A phenylalanine on a beta strand, with helices lying alongside, marked the site where a nanobody (VHH) met its target, a thioredoxin from Actinomycetes. All structures and binding outcomes here were computed, and none was measured.

Target sequence: MSTIDVTEDTFEATVSEGTVFVDAWASWCGPCRQFAPVYEKVSEAHPDVTFAKLDTEANQGLAAALEIQAIPTLMAFRDGILVFRNAGALPEAAFADLVDQVKALDMDEVRRQIEQQQAGE

Starting nanobody: QLQLQESGPGLVKPSETLSLTCTVSGGSISSVLYAWGWIRQPPGKGLEWIGHIIGGDVAFYEPSLENRVTISVDTSKNQFSLKLSSVTAADTAVYYCARHSFALNSEHRGQGTLVTVSS

A model of the two together, with the target as the first chain:
Amino acid sequence: MSTIDVTEDTFEATVSEGTVFVDAWASWCGPCRQFAPVYEKVSEAHPDVTFAKLDTEANQGLAAALEIQAIPTLMAFRDGILVFRNAGALPEAAFADLVDQVKALDMDEVRRQIEQQQAGE
Amino acid sequence: QLQLQESGPGLVKPSETLSLTCTVSGGSISSVLYAWGWIRQPPGKGLEWIGHIIGGDVAFYEPSLENRVTISVDTSKNQFSLKLSSVTAADTAVYYCARHSFALNSEHRGQGTLVTVSS
Repeated sequence: MSTIDVTEDTFEATVSEGTVFVDAWASWCGPCRQFAPVYEKVSEAHPDVTFAKLDTEANQGLAAALEIQAIPTLMAFRDGILVFRNAGALPEAAFADLVDQVKALDMDEVRRQIEQQQAGE
Repeated sequence: QLQLQESGPGLVKPSETLSLTCTVSGGSISSVLYAWGWIRQPPGKGLEWIGHIIGGDVAFYEPSLENRVTISVDTSKNQFSLKLSSVTAADTAVYYCARHSFALNSEHRGQGTLVTVSS
């Protein structure tokens, strides 16, 4: 089992450090069920990455706070910074590539760009 | 410095395919930090999102256009393109290519190019 469940109580701590993916799903969602084995399989190739699952039915307040309007919704965090978000499932090859690219992000450069944008009005 | 430049024919006949290319300089299309997309503004109307591609790989489209639109990437030229098939006069608009940054919550647009659908 390479994936973990997150809830309203654990979400912030889970995404705050390292490389973290979040799959927002619900049991009634056909595309979510089709994506789940892809998510699990890719997670097995990356033990250094946290692959979290957010049950939107069980965590409706958090889902609303995250403005999740369609499922599945996939998010990626590096060191607490949201670096990727999209509604819709991904094919296995695309998701594997996404994980590799997120891991390869130069977060010093990302943070520098954020600081420059905030400083320039 | 990031620059986005639209190119393609400014006149397209009805029922044919509108084809535009966006050439990107000062940045890489293959980065997952960004969505690369197309928006348009029909005469006298507001901006309409057409679609985007993420990571140079996966495309997402406005549902009402999904059956007619394709966005693709040529990473060797650092370009992405729009094809919109079966055009009508309603597809006449200024077309912009754009980059959206998730981390910066910001958007850069090209200068835009007018495409007229006319006999």

Numbering ran sequentially along each chain, not by an antibody scheme. That phenylalanine, target F84, initially touched binder I54 in CDR2 and F102 in CDR3, while CDR1 reached the neighbouring helices. Each step mutated the incumbent, the best design so far, and was judged against it.

Step 1 changed I to D at position 29 in CDR1 and S to L at position 106 in CDR3, and this binder was predicted to far outperform the start. Binder D29 grazed target E109, where isoleucine had held no steady contact, and position 106 still only brushed target Q117. These light contacts did not explain the gain, and neither mutation could be credited alone. Both were carried forward.

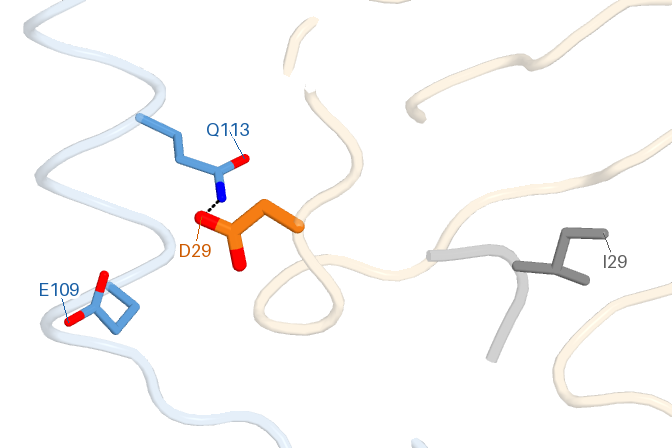
I to D at position 29, with the old side chain in gray laid onto the new pose, the new one in orange, and target E109 and Q113 in blue. Throughout, dashed lines are the polar contacts of just the one model drawn; the description keeps to bonds found in a majority of the models.

In the step 2 variant, L to F at position 33 in CDR1, the modelled interaction was weakened. Leucine had rested on target F84 and L105, whereas phenylalanine lay against target V110, suggesting that the ring fitted poorly in the leucine's place. L33 stayed.

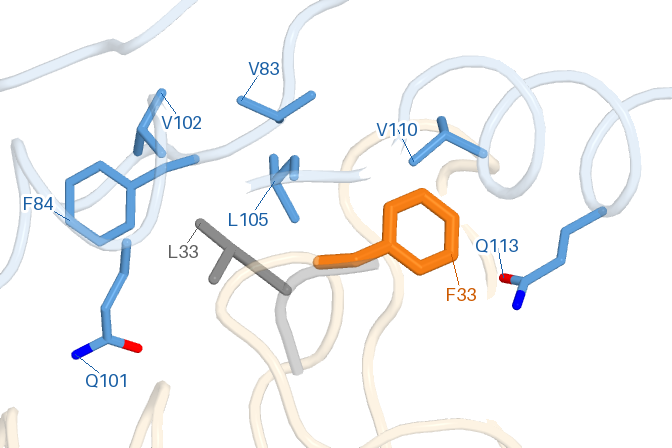
L to F at position 33, with target F84, L105 and V110.

Step 3, S to V at position 101 in CDR3, came out better than the incumbent in the prediction. Neither side chain touched the target steadily, but binder A103 gained packing on target V83, and binder F60 on target G88. Valine may have acted indirectly by shaping the loop. It was kept.

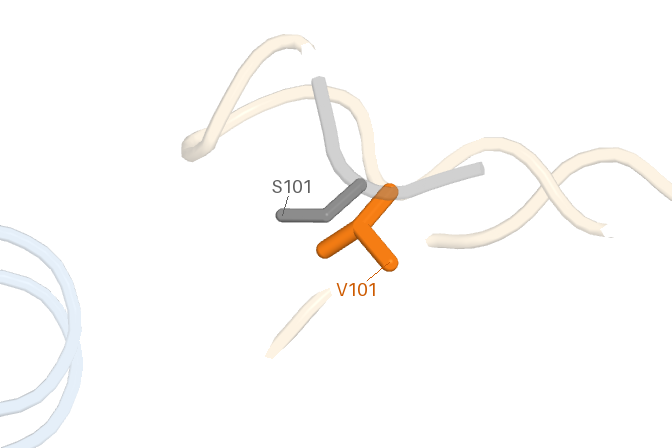
S to V at position 101, with no target residue near enough to draw.

For step 4, D to S at position 29 with A to P at position 103 in CDR3, the computed verdict was much worse binding. Binder D29 had hydrogen-bonded to target Q113, and A103 had touched target V83. The variant could not be placed reliably. Either a lost bond or proline's constraint on the backbone might have been responsible, and both mutations were dropped.

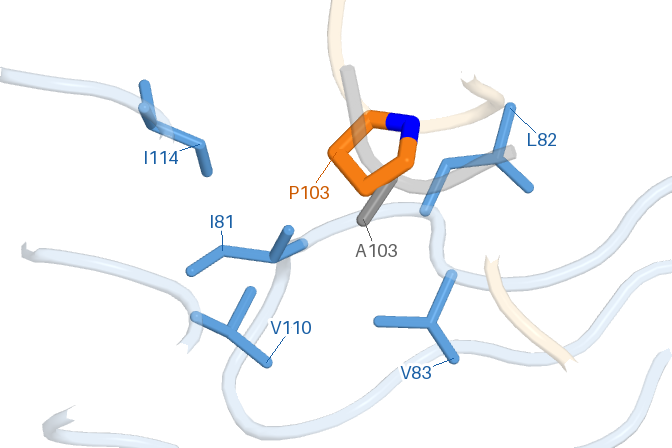
A to P at position 103, with target V83, V110 and I114.

With D to K at position 29, the step 5 binder was expected to associate far less readily than the incumbent. Aspartate had sat near the like charge of target E109, so lysine might have seemed a natural partner. Yet it made no steady contact, and the hydrogen bond to target Q113 disappeared. That bond perhaps outweighed the repulsion. D29 remained.

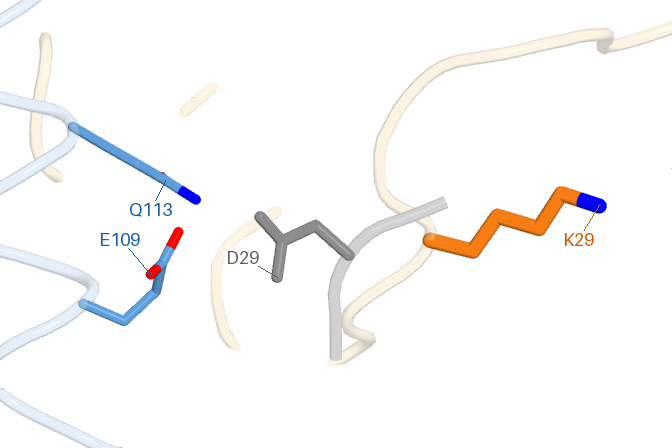
D to K at position 29, with target E109 and Q113.

In step 6, the binder bearing F to L at position 60 in CDR2 fell far short of the incumbent in predicted binding. The ring had covered target N86, G88, A89 and L90, where the strand ran into a loop. Leucine gave no dependable pose, possibly because this stretch needed a broad, flat partner, and was discarded.

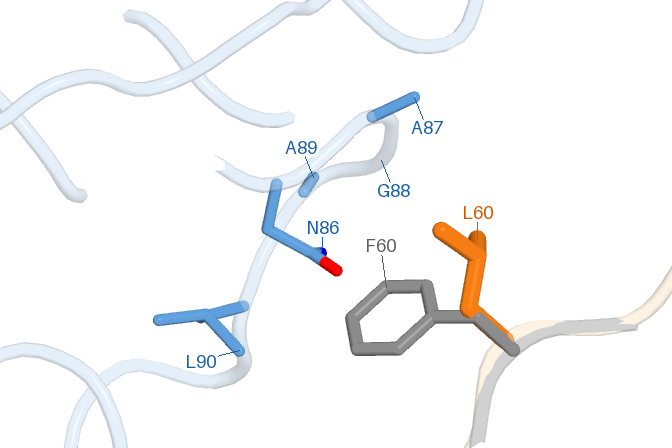
F to L at position 60, laid onto the earlier pose, with target N86 through L90.

In the step 7 variant, S to N at position 31 in CDR1, the modelled interaction was strengthened. Serine had contacted target E109 and Q113. Asparagine instead lay against target L105 and D106 and hydrogen-bonded to the backbone of target A104, while its own backbone bonded to that of D106. The longer amide probably helped reseat the loop, and binder D29 no longer crowded target E109. This became the incumbent.

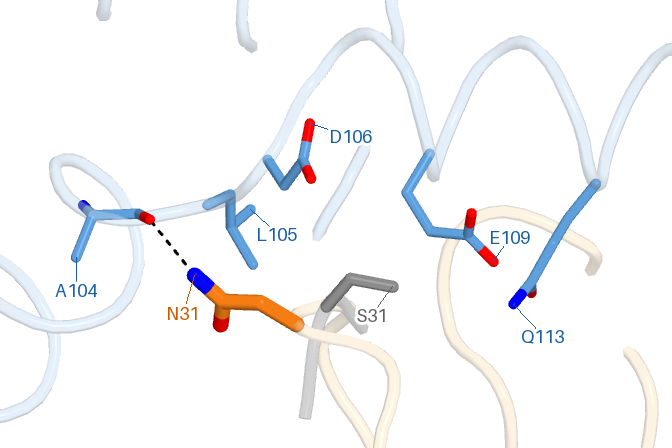
S to N at position 31, with target A104, L105, D106, E109 and Q113.

Step 8, G to L at position 55 in CDR2, was computed to be roughly equivalent to the incumbent. Glycine had only skimmed target Q101, while leucine packed against target A94 and L98. Hydrogen bonds from binder S30 and N31 were lost, however, perhaps cancelling the benefit. Glycine was retained.

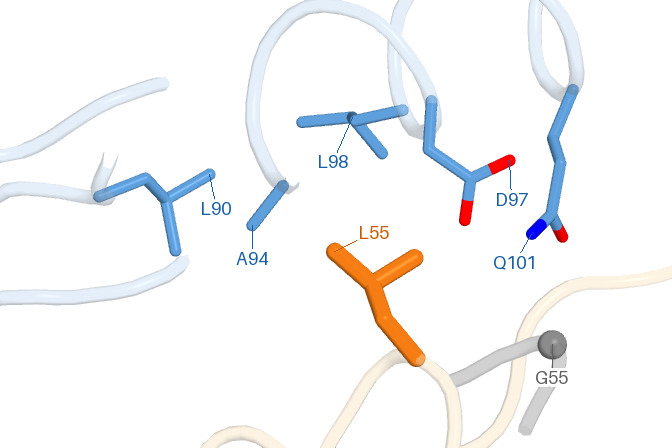
G to L at position 55, with target A94, L98 and Q101.

The verdict on step 9, W to D at position 36 in CDR1, was that predicted binding held about steady. Neither residue had a lasting target contact, which may explain the tolerance, though it did not show that the fold would withstand losing a tryptophan. The mutation was not adopted.

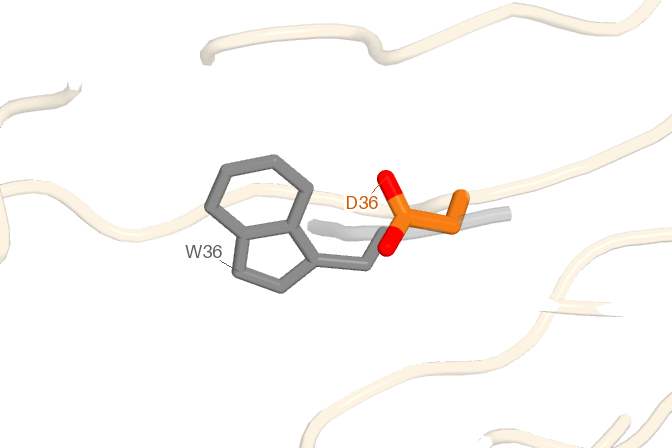
W to D at position 36, with no target residue near enough to draw.

Step 10 changed F to Y at position 102 in CDR3, and the variant was expected to associate much less readily. Tyrosine kept the packing on target F84, added target V83 and R85, and hydrogen-bonded to the R85 backbone. These richer contacts did not account for the drop, although burying a hydroxyl can be costly and binder V32 and V58 lost some packing. F102 stayed.

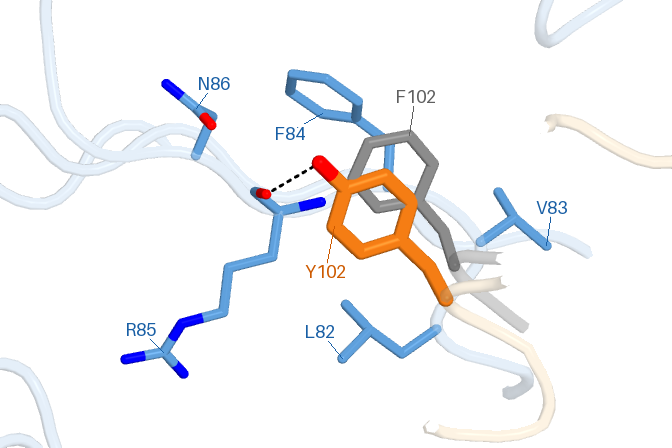
F to Y at position 102, with target V83, F84 and R85.

The step 11 binder, bearing A to Q at position 35 in CDR1, was predicted to underperform the incumbent by a wide margin. Alanine had made no steady target contact, and glutamine left the pose uncertain. The larger side chain may have disturbed the nanobody's own packing, and it was rejected.

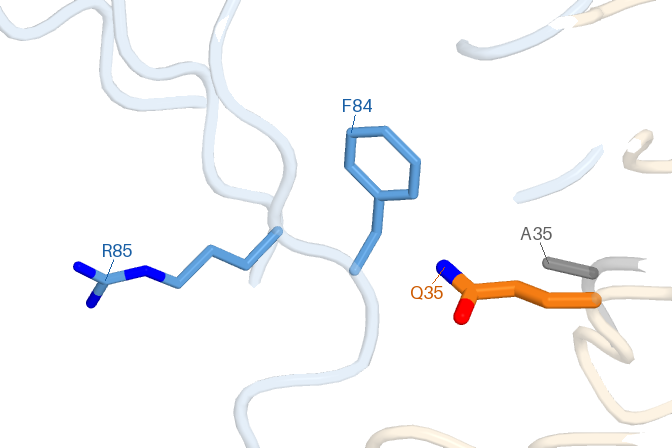
A to Q at position 35, with target F84 and R85.

With A to V at position 103 in step 12, the computed interaction grew stronger. Alanine had scarcely reached target L82, V83, V110 and I114, whereas valine settled against the last three. Its two extra methyl groups plausibly filled a hydrophobic gap between strand and helix. The mutation was carried forward.

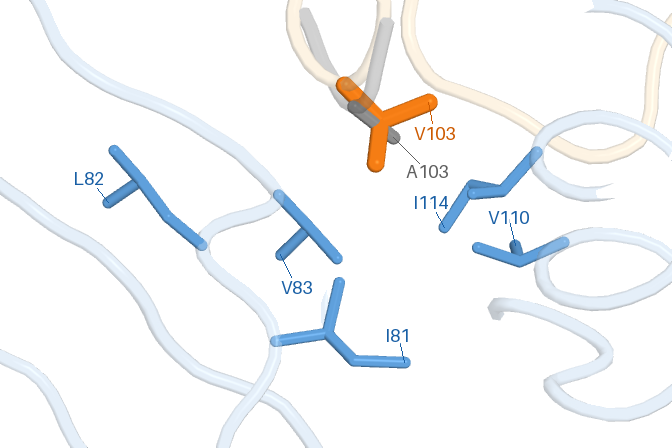
A to V at position 103, with target V83, V110 and I114.

Step 13 paired D to G at position 57 with F to Y at position 60, both in CDR2, and the prediction was worse than for the incumbent. Glycine removed a like-charge pairing with target D97, but also the packing there. Tyrosine bonded to the backbone of target A89 while giving up target F84, A87 and L90. Lost packing may have dominated, though the two effects could not be separated. Neither was kept.

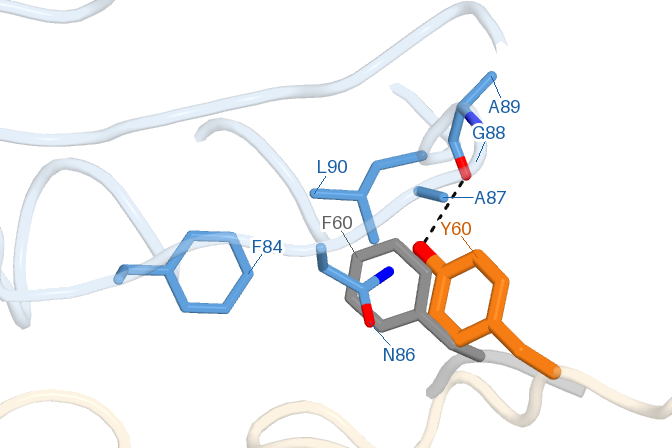
F to Y at position 60, with target F84 and N86 through L90.

For step 14, N to S at position 31 with L to K at position 106, the verdict was worsened binding in the model. Binder N31 had by then only lightly touched target L105, D106, E109 and V110. Serine recovered its old contacts, but binder D29 again approached the negative target E109. Lysine merely grazed target Q117, where leucine had packed. Either change might have hurt, and the incumbent stood.

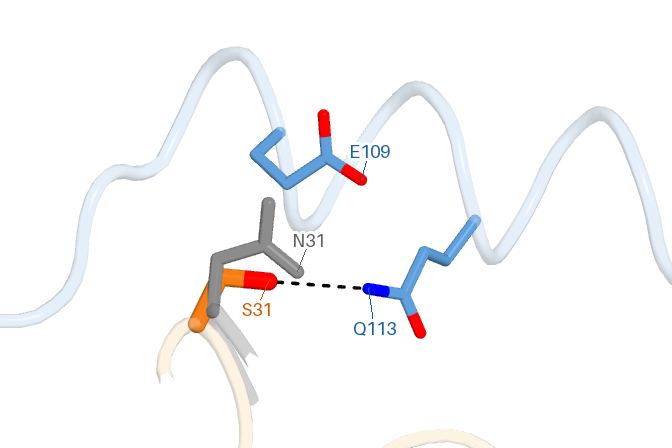
N to S at position 31, with target E109 and Q113.

Step 15 combined N to R at position 31 with V to K at position 58 in CDR2, giving a binder expected to associate far less readily. Binder N31 had made only glancing contacts, but V58 had nestled among target L90, A94, D97 and L98. No trustworthy pose emerged. A long, charged residue may have suited that largely nonpolar patch poorly, though arginine could also have been responsible. Both were dropped.

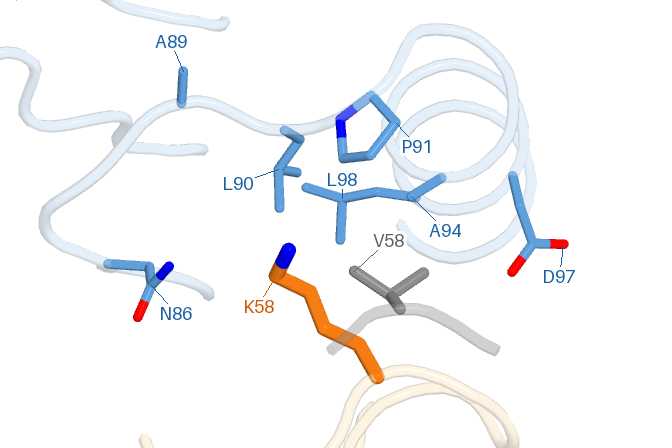
V to K at position 58, with target L90, A94, D97 and L98.

In step 16, L to F at position 33 was tried on the newer incumbent, and the binder was predicted to underperform it heavily. This time the ring retained target F84 and L105 and added L98, Q101 and V102, but binder F60 lost target A87 and G88. As in step 2, the extra bulk seemed to be accommodated only at the expense of existing contacts. Leucine stayed.

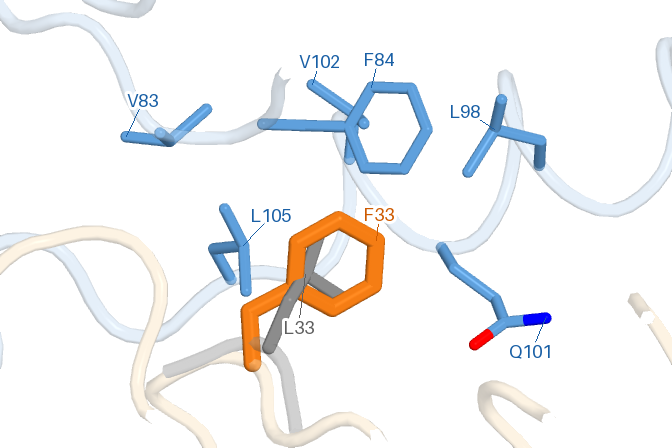
L to F at position 33, with target F84, L98, Q101, V102 and L105.

In the step 17 variant, F to V at position 60, the modelled interaction was greatly weakened. Phenylalanine had spanned target F84, N86, A87, G88 and L90. Valine, like leucine, yielded no reliable pose, again suggesting that a smaller aliphatic group could not replace the ring. F60 was retained.

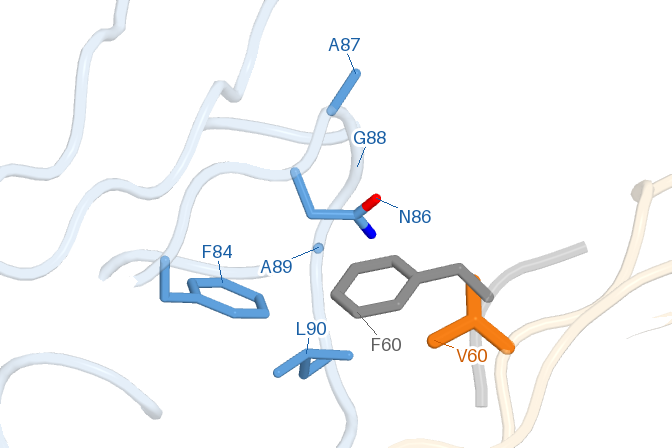
F to V at position 60, with target F84 and N86 through L90.

The best design overall came from step 12 and carried D29, N31, V101, V103 and L106. Its interface was modelled with confidence, and it was predicted to bind far better than the start.

Final nanobody: QLQLQESGPGLVKPSETLSLTCTVSGGSDSNVLYAWGWIRQPPGKGLEWIGHIIGGDVAFYEPSLENRVTISVDTSKNQFSLKLSSVTAADTAVYYCARHVFVLNLEHRGQGTLVTVSS

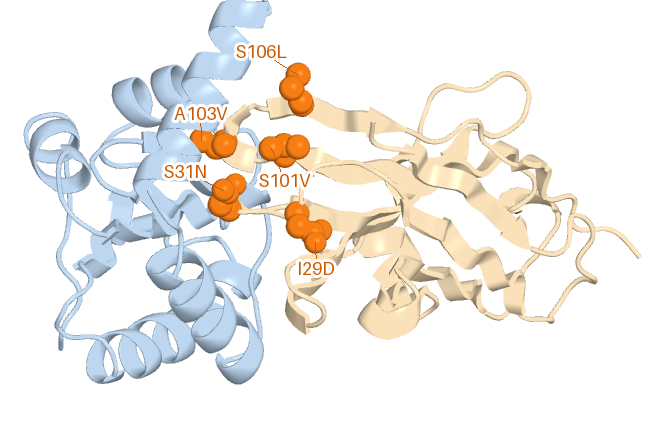
The final complex, with the target in pale blue, the binder in pale orange and side chains that differ from the start as orange spheres.

The predictions favored a closely fitted hydrophobic surface around target F84, supplied by binder L33, I54, F60 and F102. They preferred phenylalanine at 60 and 102, leucine at 33, and valine at 103 against target V83, V110 and I114. Binder V58 and L106 added packing, although neither was tested alone. In CDR1 they favored asparagine over serine at 31 and aspartate over lysine at 29, while valine at 101 in CDR3 helped without steady contact.

The changes to avoid, by these predictions, were a smaller aliphatic residue at 60, a ring at 33, a hydroxyl at 102 and glutamine at 35. Every variant that introduced lysine or arginine also lost ground despite the acidic target residues nearby, and extra contacts alone did not ensure better predicted binding.